# Designing a minibinder against uracil-DNA glycosylase

A lysine stands in a loop just past a helix on uracil-DNA glycosylase from Roseobacteraceae, beside a hydrophobic patch and an exposed strand edge. This is the site for a 69-residue minibinder. All structures and outcomes here are computed predictions, and none comes from an assay.

Target sequence: MTLEDYTNILRNKTGQPVPDFDPDGPLSDAEYLVVLLRPGQRGAGQTNILSPTKNDDQTARNMRELFTDAGWEMDRILFSNICPYPDPAGGNAKPTSEEIRLGTAYLRRLITLLPKLKAVALMGLDAQKAAPELKNLGVKVVCTYHPSPLVKANKSKYETIVPNLAAILERK

Starting binder: MELKVSENETIRIEYDPELKVIIIYVKNGKGTTTEFVFPEAALNDPDYLEAMRDLISSIIEDGLEEEKQ

Predicted structure:
Amino acid sequence: MTLEDYTNILRNKTGQPVPDFDPDGPLSDAEYLVVLLRPGQRGAGQTNILSPTKNDDQTARNMRELFTDAGWEMDRILFSNICPYPDPAGGNAKPTSEEIRLGTAYLRRLITLLPKLKAVALMGLDAQKAAPELKNLGVKVVCTYHPSPLVKANKSKYETIVPNLAAILERK
Amino acid sequence: MELKVSENETIRIEYDPELKVIIIYVKNGKGTTTEFVFPEAALNDPDYLEAMRDLISSIIEDGLEEEKQ
């Protein structure tokens, strides 16, 4: 099963516009998986691509800065969301408990498609609800704040993101 | 701090003062260790304290269910 097949299964199960993984990204060769909340209406919801380099929303700009500063190689990162589709009402609503439960179940399946995976970043509390599903992977899991503009306005939280991500690289 | 969940399953919690992170090590029955890394600031954030508690509770519950089998 390819990542394209995975995306199509999600589209069929949800009836929702699930964005593609970046075709110029690492795909199944990913060494890192980053899990955010849900596609934004302007970013991946508009481009239909999960990529901070191909999207121009504020969260995507924050992601580019944070992961570059943390020393993560962008071309080895697969970007995803705990809820795989934009808010169906056209807004910015947080995912429902059902949407998170669905996304958590499918996250387990996604990880089986990433044989080179070394680390996962769960960014924000809703993505972190999936943490128990990762307990048997033998990888490093970073649980940190979401890179949203709202979190950025809180310097004490936002400033912890880069060191926390970088700690993955410093640990043996 | 180390907690045995079952015969071969443990949870260990450490603080790394150089990296300023909290690390939750989860060793499963096959000896595989998964690391969960949280920022030090999470200790002062009630929502992140809850996330760490929920992670630990879920691991303990899974271990207890496995022993019933």

The lysine is the target's Lys135, and the binder's second helix lies against it. The binder's fourth strand pairs with the backbone of target Val139, Val141 and Cys143. Each design mutates the best design so far and is compared with it, and mutations carry forward only when the design scores above it.

## The strand edge and the lysine loop

The first design combines F38L, A41P and D47F, and scores far below the start. No reliable binding pose emerges. Originally, binder Phe38 rests on target Cys143, Ala41 grazes target Tyr145 and Thr160, and Asp47 lies against target Leu125. Proline could distort the binder's first helix, but the three effects cannot be separated.

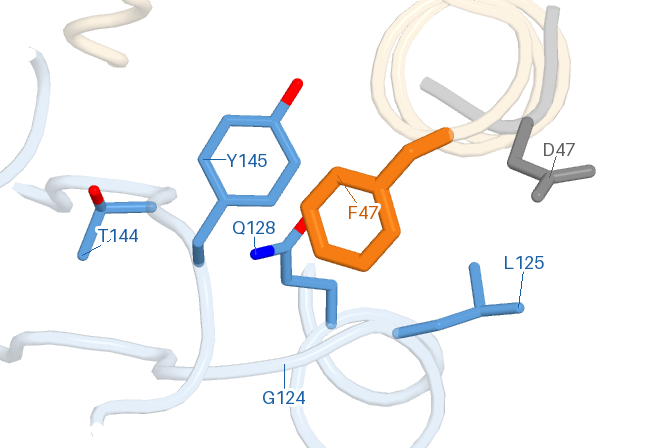
D47F near target Leu125, Gln128 and Tyr145, with the old side chain in gray, the new one in orange and target residues in blue. The close-ups each come from a single predicted structure, whose polar contacts are dashed; the text goes by what most predictions agree on, which may be fewer bonds.

V26Q, in the binder's third strand, scores above the start. Valine only brushes target Lys135, whereas glutamine lies along it and hydrogen-bonds to both the backbone and side chain of target Asn136. A longer side chain with an amide tip probably suits this polar loop. Gln26 carries forward.

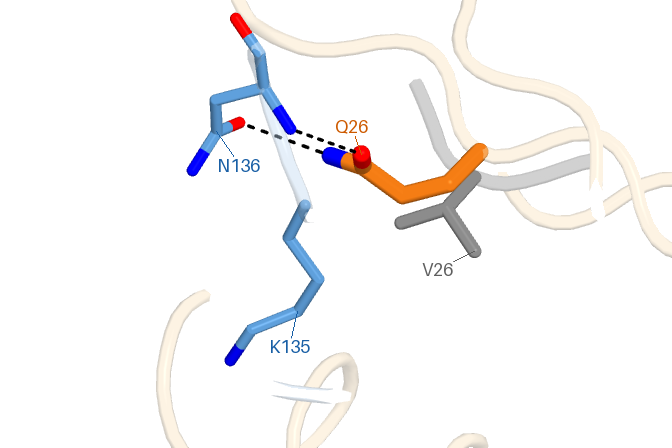
V26Q beside target Lys135 and Asn136.

With I59L, in the second helix, the design scores level with the best design so far. Both isomers pack against target Lys135, whose hydrocarbon stem apparently accepts either shape. Binder Ser58 loses its contacts with that lysine at no evident net cost. Ile59 stays.

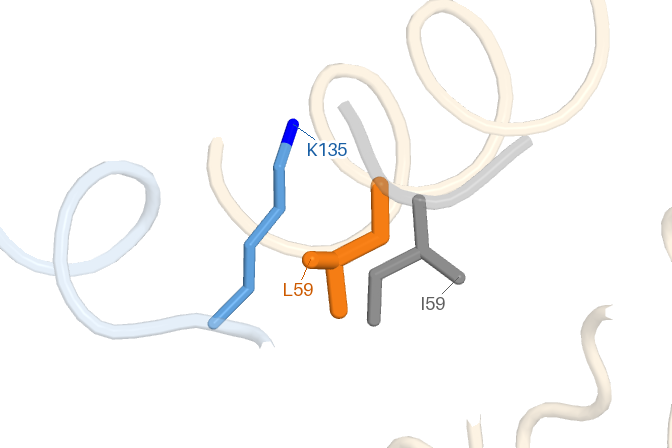
I59L beside target Lys135.

F36E scores far below the best design so far. The phenylalanine projects from the binder's fourth strand into the patch formed by target Ala131, Leu134, Lys135 and Val141. With glutamate, the complex has no dependable pose. Removing the ring and placing a charge against nonpolar surface probably both hurt.

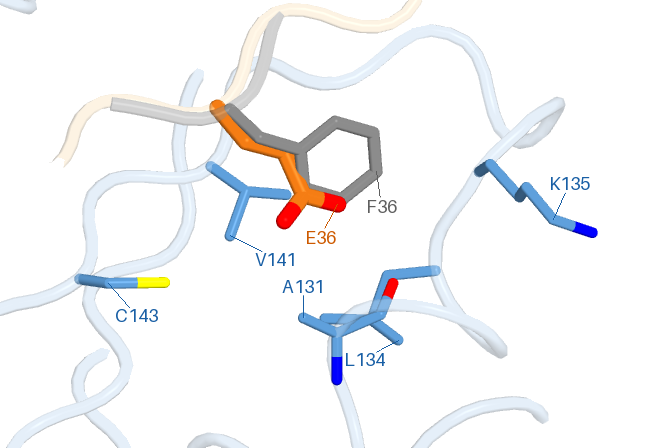
F36E among target Ala131, Leu134, Lys135 and Val141.

Together, T33D, E35Q and L55F score far below the best design so far. On the fourth strand, Asp33 skims target Gly138 and Val139 as threonine does, and Gln35 keeps the backbone pairing while adding a hydrogen bond to the backbone of target Lys172. In the second helix, Phe55 presses on target Lys135, from which binder Gln26 and Ile59 lose their packing. Crowding is plausible, though no single mutation can be blamed.

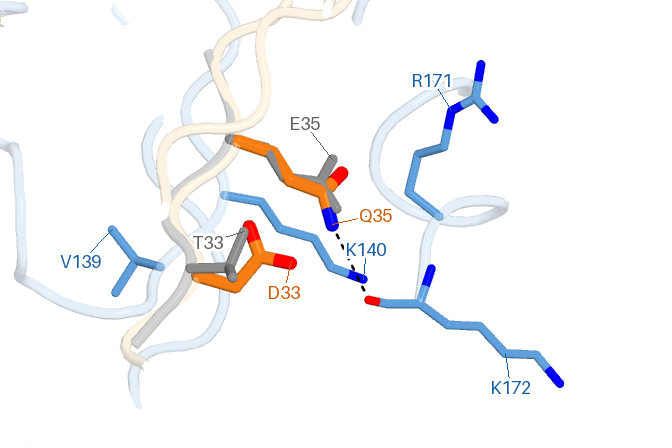
E35Q and T33D near target Val139, Lys140, Arg171 and Lys172.

## The binder's helices

A41S leaves the score about unchanged and is set aside. Alanine, in the first helix, makes only glancing contact with target Tyr145, while serine hydrogen-bonds to it. The new bond may simply replace one with water.

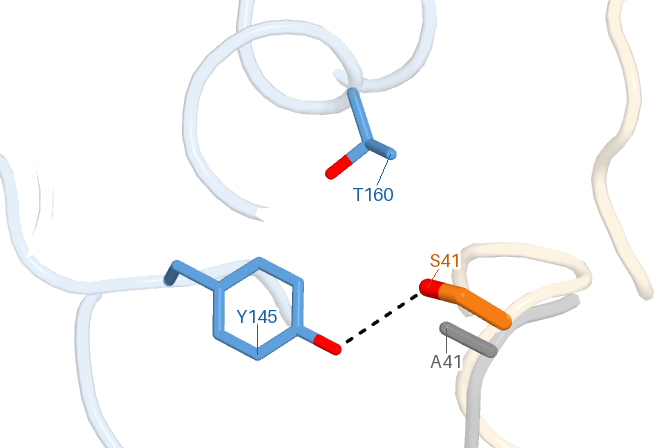
A41S near target Tyr145 and Thr160.

Y48L, in the second helix, scores above the best design so far and carries forward. Tyrosine contacts target Leu125, Gln128 and Tyr145 and hydrogen-bonds to the backbone of target Thr144. Leucine keeps only the Tyr145 contact. Elsewhere, binder Val37 gains packing on target Val142 and Ile168, and binder Asp45 on Tyr145. A small resettling of the interface may be responsible, since the contacts at position 48 do not explain the gain.

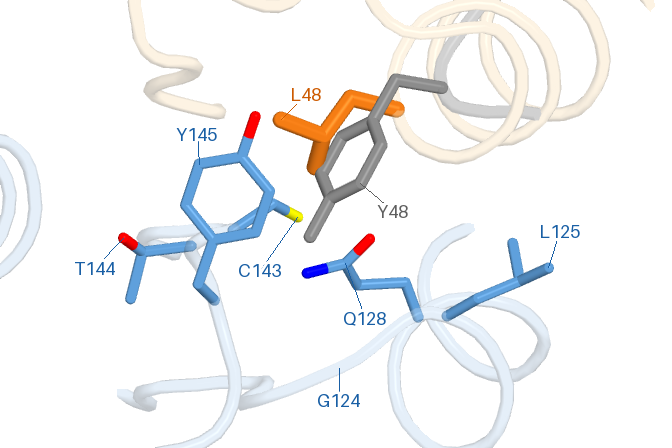
Y48L near target Leu125, Gln128, Thr144 and Tyr145.

The design with D62W scores below the best design so far. Aspartate, late in the second helix, forms a salt bridge with target Lys135. Tryptophan packs against the lysine but offers no negative charge, and binder Ser58 also loses its hydrogen bonds there. The charged partner seems to be worth more than extra nonpolar surface.

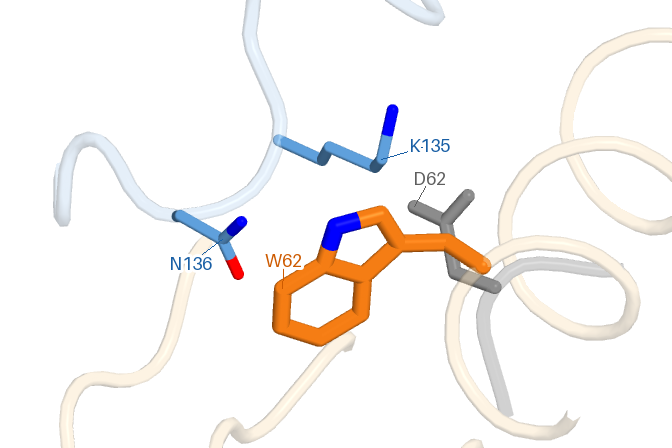
D62W near target Lys135 and Asn136.

E50A scores about the same as the best design so far, and Glu50 remains. This second-helix glutamate hardly reaches target Leu125, and alanine makes no lasting contact, consistent with a peripheral position.

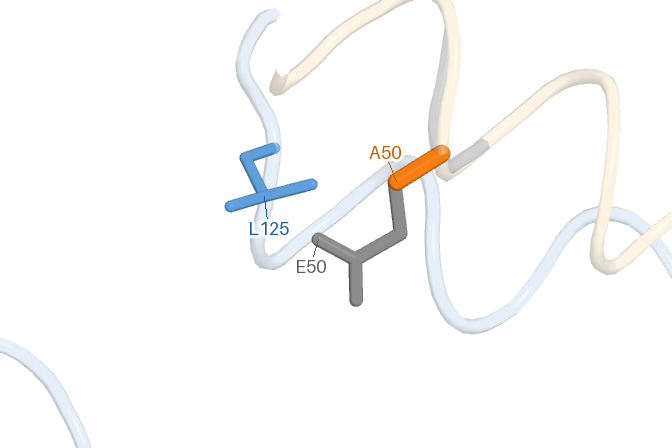
E50A near target Leu125.

On its own, L55F scores below the best design so far. Leucine sits lightly against target Ala131, Pro132 and Lys135. Phenylalanine packs against all of them, while binder Ser58 loses a hydrogen bond to the lysine. The ring may be too bulky to let the binder's helix settle, so closer contact need not mean a better fit.

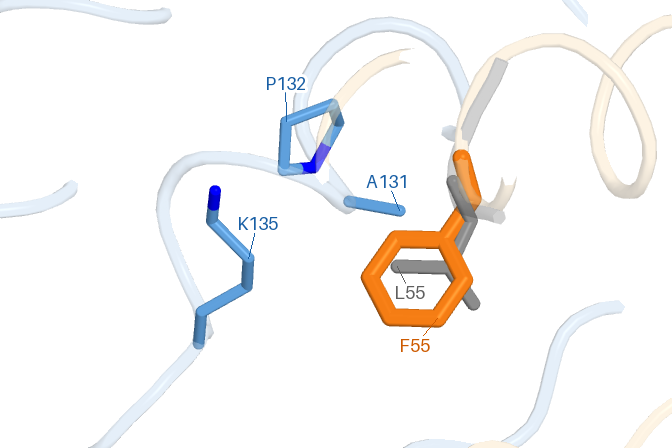
L55F near target Ala131, Pro132 and Lys135.

## The binder's sheet and the helix beside it

The combination of D16K, F38Y and L48Y scores above the best design so far, and all three mutations carry forward. The restored Tyr48 again packs against target Leu125, Gln128 and Tyr145, with hydrogen bonds to Gln128 and the Thr144 backbone. Tyr38 rests on target Cys143 as phenylalanine does. In the second strand, Asp16 has no stable target contact, and Lys16 brings a positive charge near target Arg171, which would ordinarily be unfavorable. Credit belongs only to the set, especially as leucine scores above tyrosine at position 48 in the earlier background.

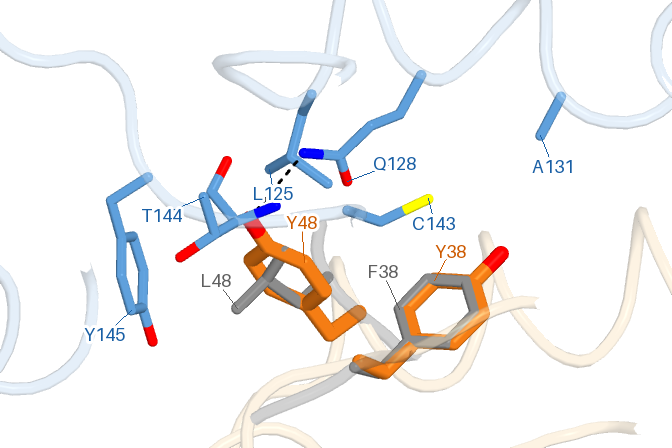
L48Y and F38Y near target Leu125, Gln128, Cys143 and Tyr145.

I23Q, E35W and P39F together score far below the best design so far. No convincing pose is found. Beforehand, binder Glu35 pairs with the target strand and forms a salt bridge with target Arg171, Pro39 rests on target Tyr145, and Ile23, in the third strand, makes no consistent target contact. The lost charge, two large rings on the pairing strand or a disturbed binder fold could each contribute.

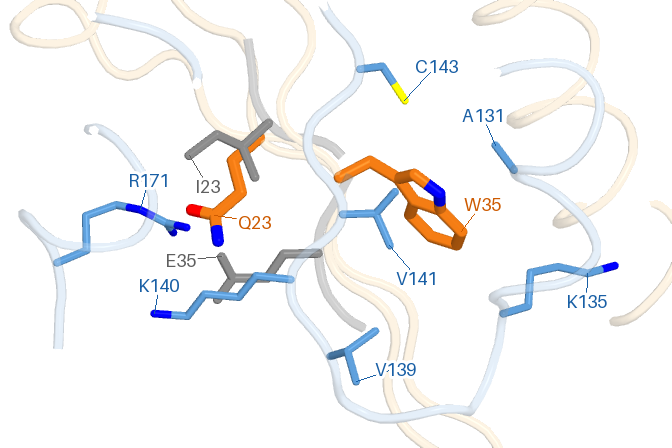
E35W and I23Q, overlaid on the earlier design's pose, near target Lys140, Val141 and Arg171.

A design carrying Y25D, F36Y and L55R scores far below the best design so far. Its placement on the target is uncertain. Binder Tyr25 originally lies just within reach of target Arg171, Phe36 fills the hydrophobic patch, and Leu55 borders it. A hydroxyl in that patch could be costly, as could an arginine near target Lys135, but neither is tested alone.

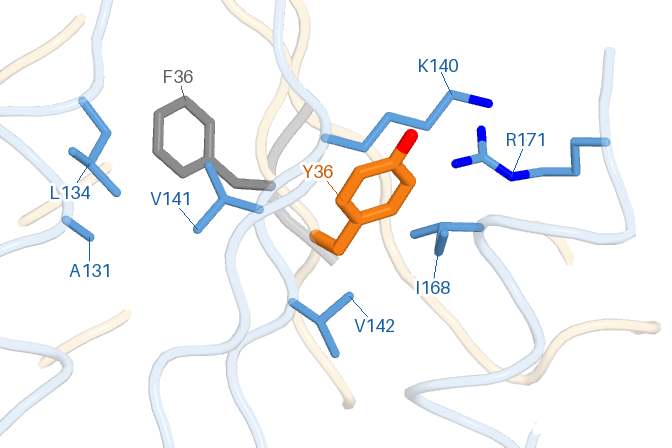
F36Y, overlaid on the earlier design's pose, near target Ala131, Leu134 and Val141.

With Y38F, Y48R and L55F, the design scores below the best design so far. Phe38 keeps target Cys143 and adds Gln128. Arg48 contacts target Gly124, Leu125, Gln128 and Tyr145 but lacks tyrosine's bond to the Thr144 backbone. Phe55 again presses on target Ala131, Pro132 and Lys135. Since L55F alone is unfavorable, the drop says little about the other two mutations.

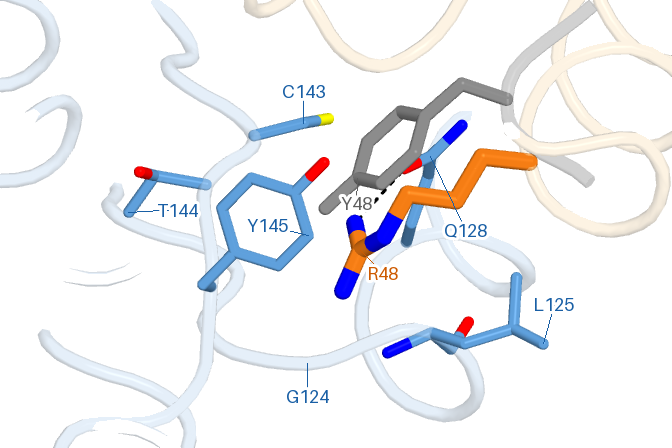
Y48R near target Gly124, Leu125, Gln128 and Tyr145.

V21A, in the third strand, scores on a par with the best design so far and is not kept. Valine packs against target Asn164 and Ala167, while alanine only grazes Asn164. New contacts from binder Leu19 and Lys20 to the same target helix may compensate.

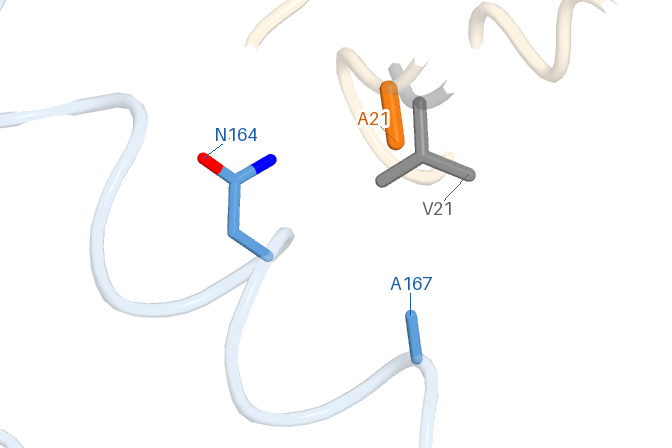
V21A near target Asn164 and Ala167.

## Around the hydrophobic patch

F36L scores far below the best design so far. Phenylalanine spans target Ala131, Leu134, Lys135 and Val141, but leucine reaches only Val141. Hydrophobicity alone appears insufficient, and the patch probably needs the ring's breadth.

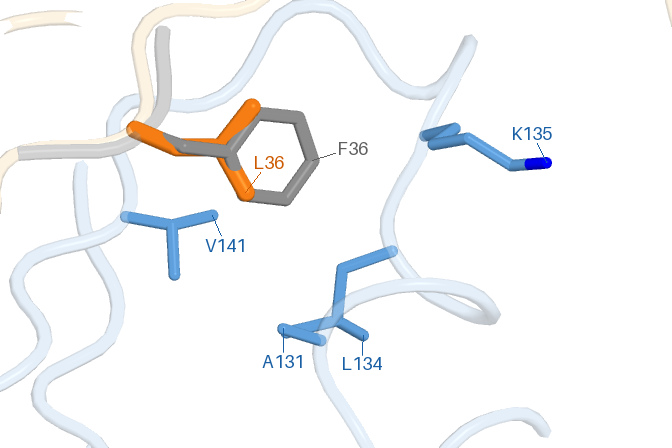
F36L among target Ala131, Leu134, Lys135 and Val141.

The L55Y design scores far below the best design so far. Leucine's light contacts with target Ala131, Pro132 and Lys135 give way to tyrosine packing on the lysine alone, and binder Ile59 loses its contact there. As with phenylalanine, the likely problem is too much bulk, perhaps compounded by the hydroxyl.

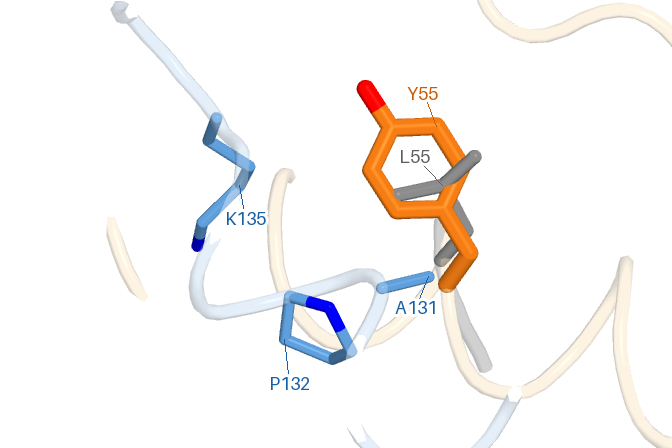
L55Y near target Ala131, Pro132 and Lys135.

For D47L, in the second helix, the score is essentially unchanged, so Asp47 stays. Both side chains lie against target Leu125, and binder Val37 loses its packing on target Val142. Matching leucine with leucine brings no net gain, perhaps because this spot is partly exposed.

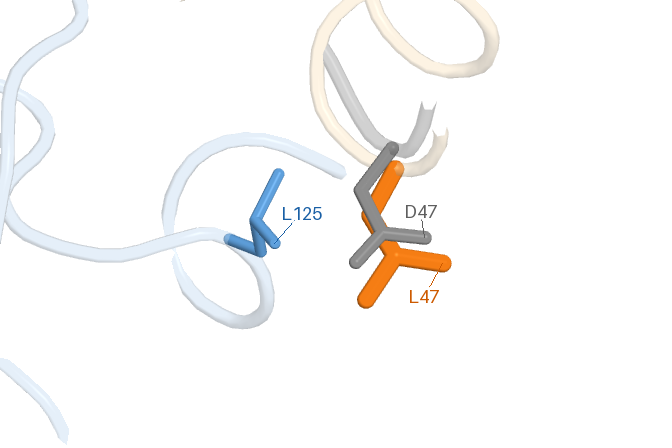
D47L beside target Leu125.

## What the target wants

The best design overall carries D16K, V26Q and F38Y. It scores far above the start, and its interface is predicted with confidence.

Final binder: MELKVSENETIRIEYKPELKVIIIYQKNGKGTTTEFVYPEAALNDPDYLEAMRDLISSIIEDGLEEEKQ

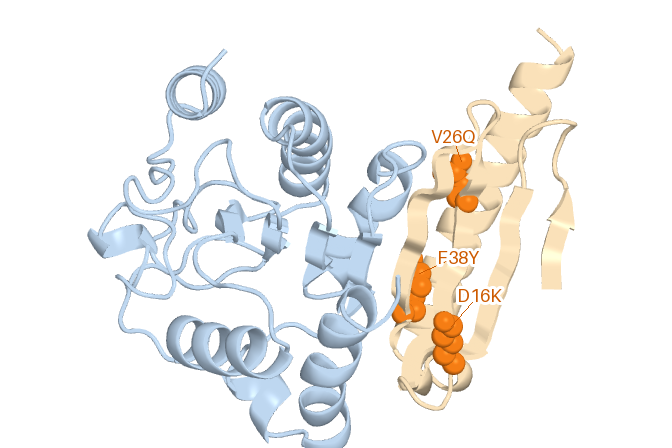
The final complex, with the target in pale blue, the binder in pale orange and side chains that differ from the start as orange spheres.

The predictions favor a binder strand that pairs with the target's exposed edge through positions 35 and 37, with phenylalanine at 36 covering target Ala131, Leu134, Lys135 and Val141. Around target Lys135 and Asn136, they favor glutamine at binder position 26, a negative charge at 62, and isoleucine or leucine at 59.

Toward target Cys143 and Tyr145, the best design uses tyrosines at binder positions 38 and 48, although phenylalanine and leucine, respectively, also serve. Binder Glu35 faces target Arg171, but the value of that salt bridge is not isolated, nor is that of binder Lys16. Binder positions 21, 41, 47 and 50 tolerate the single mutations tried.

The predictions argue against a smaller or charged side chain at binder position 36, an aromatic ring in place of Leu55, and trading the Asp62 salt bridge for bulk.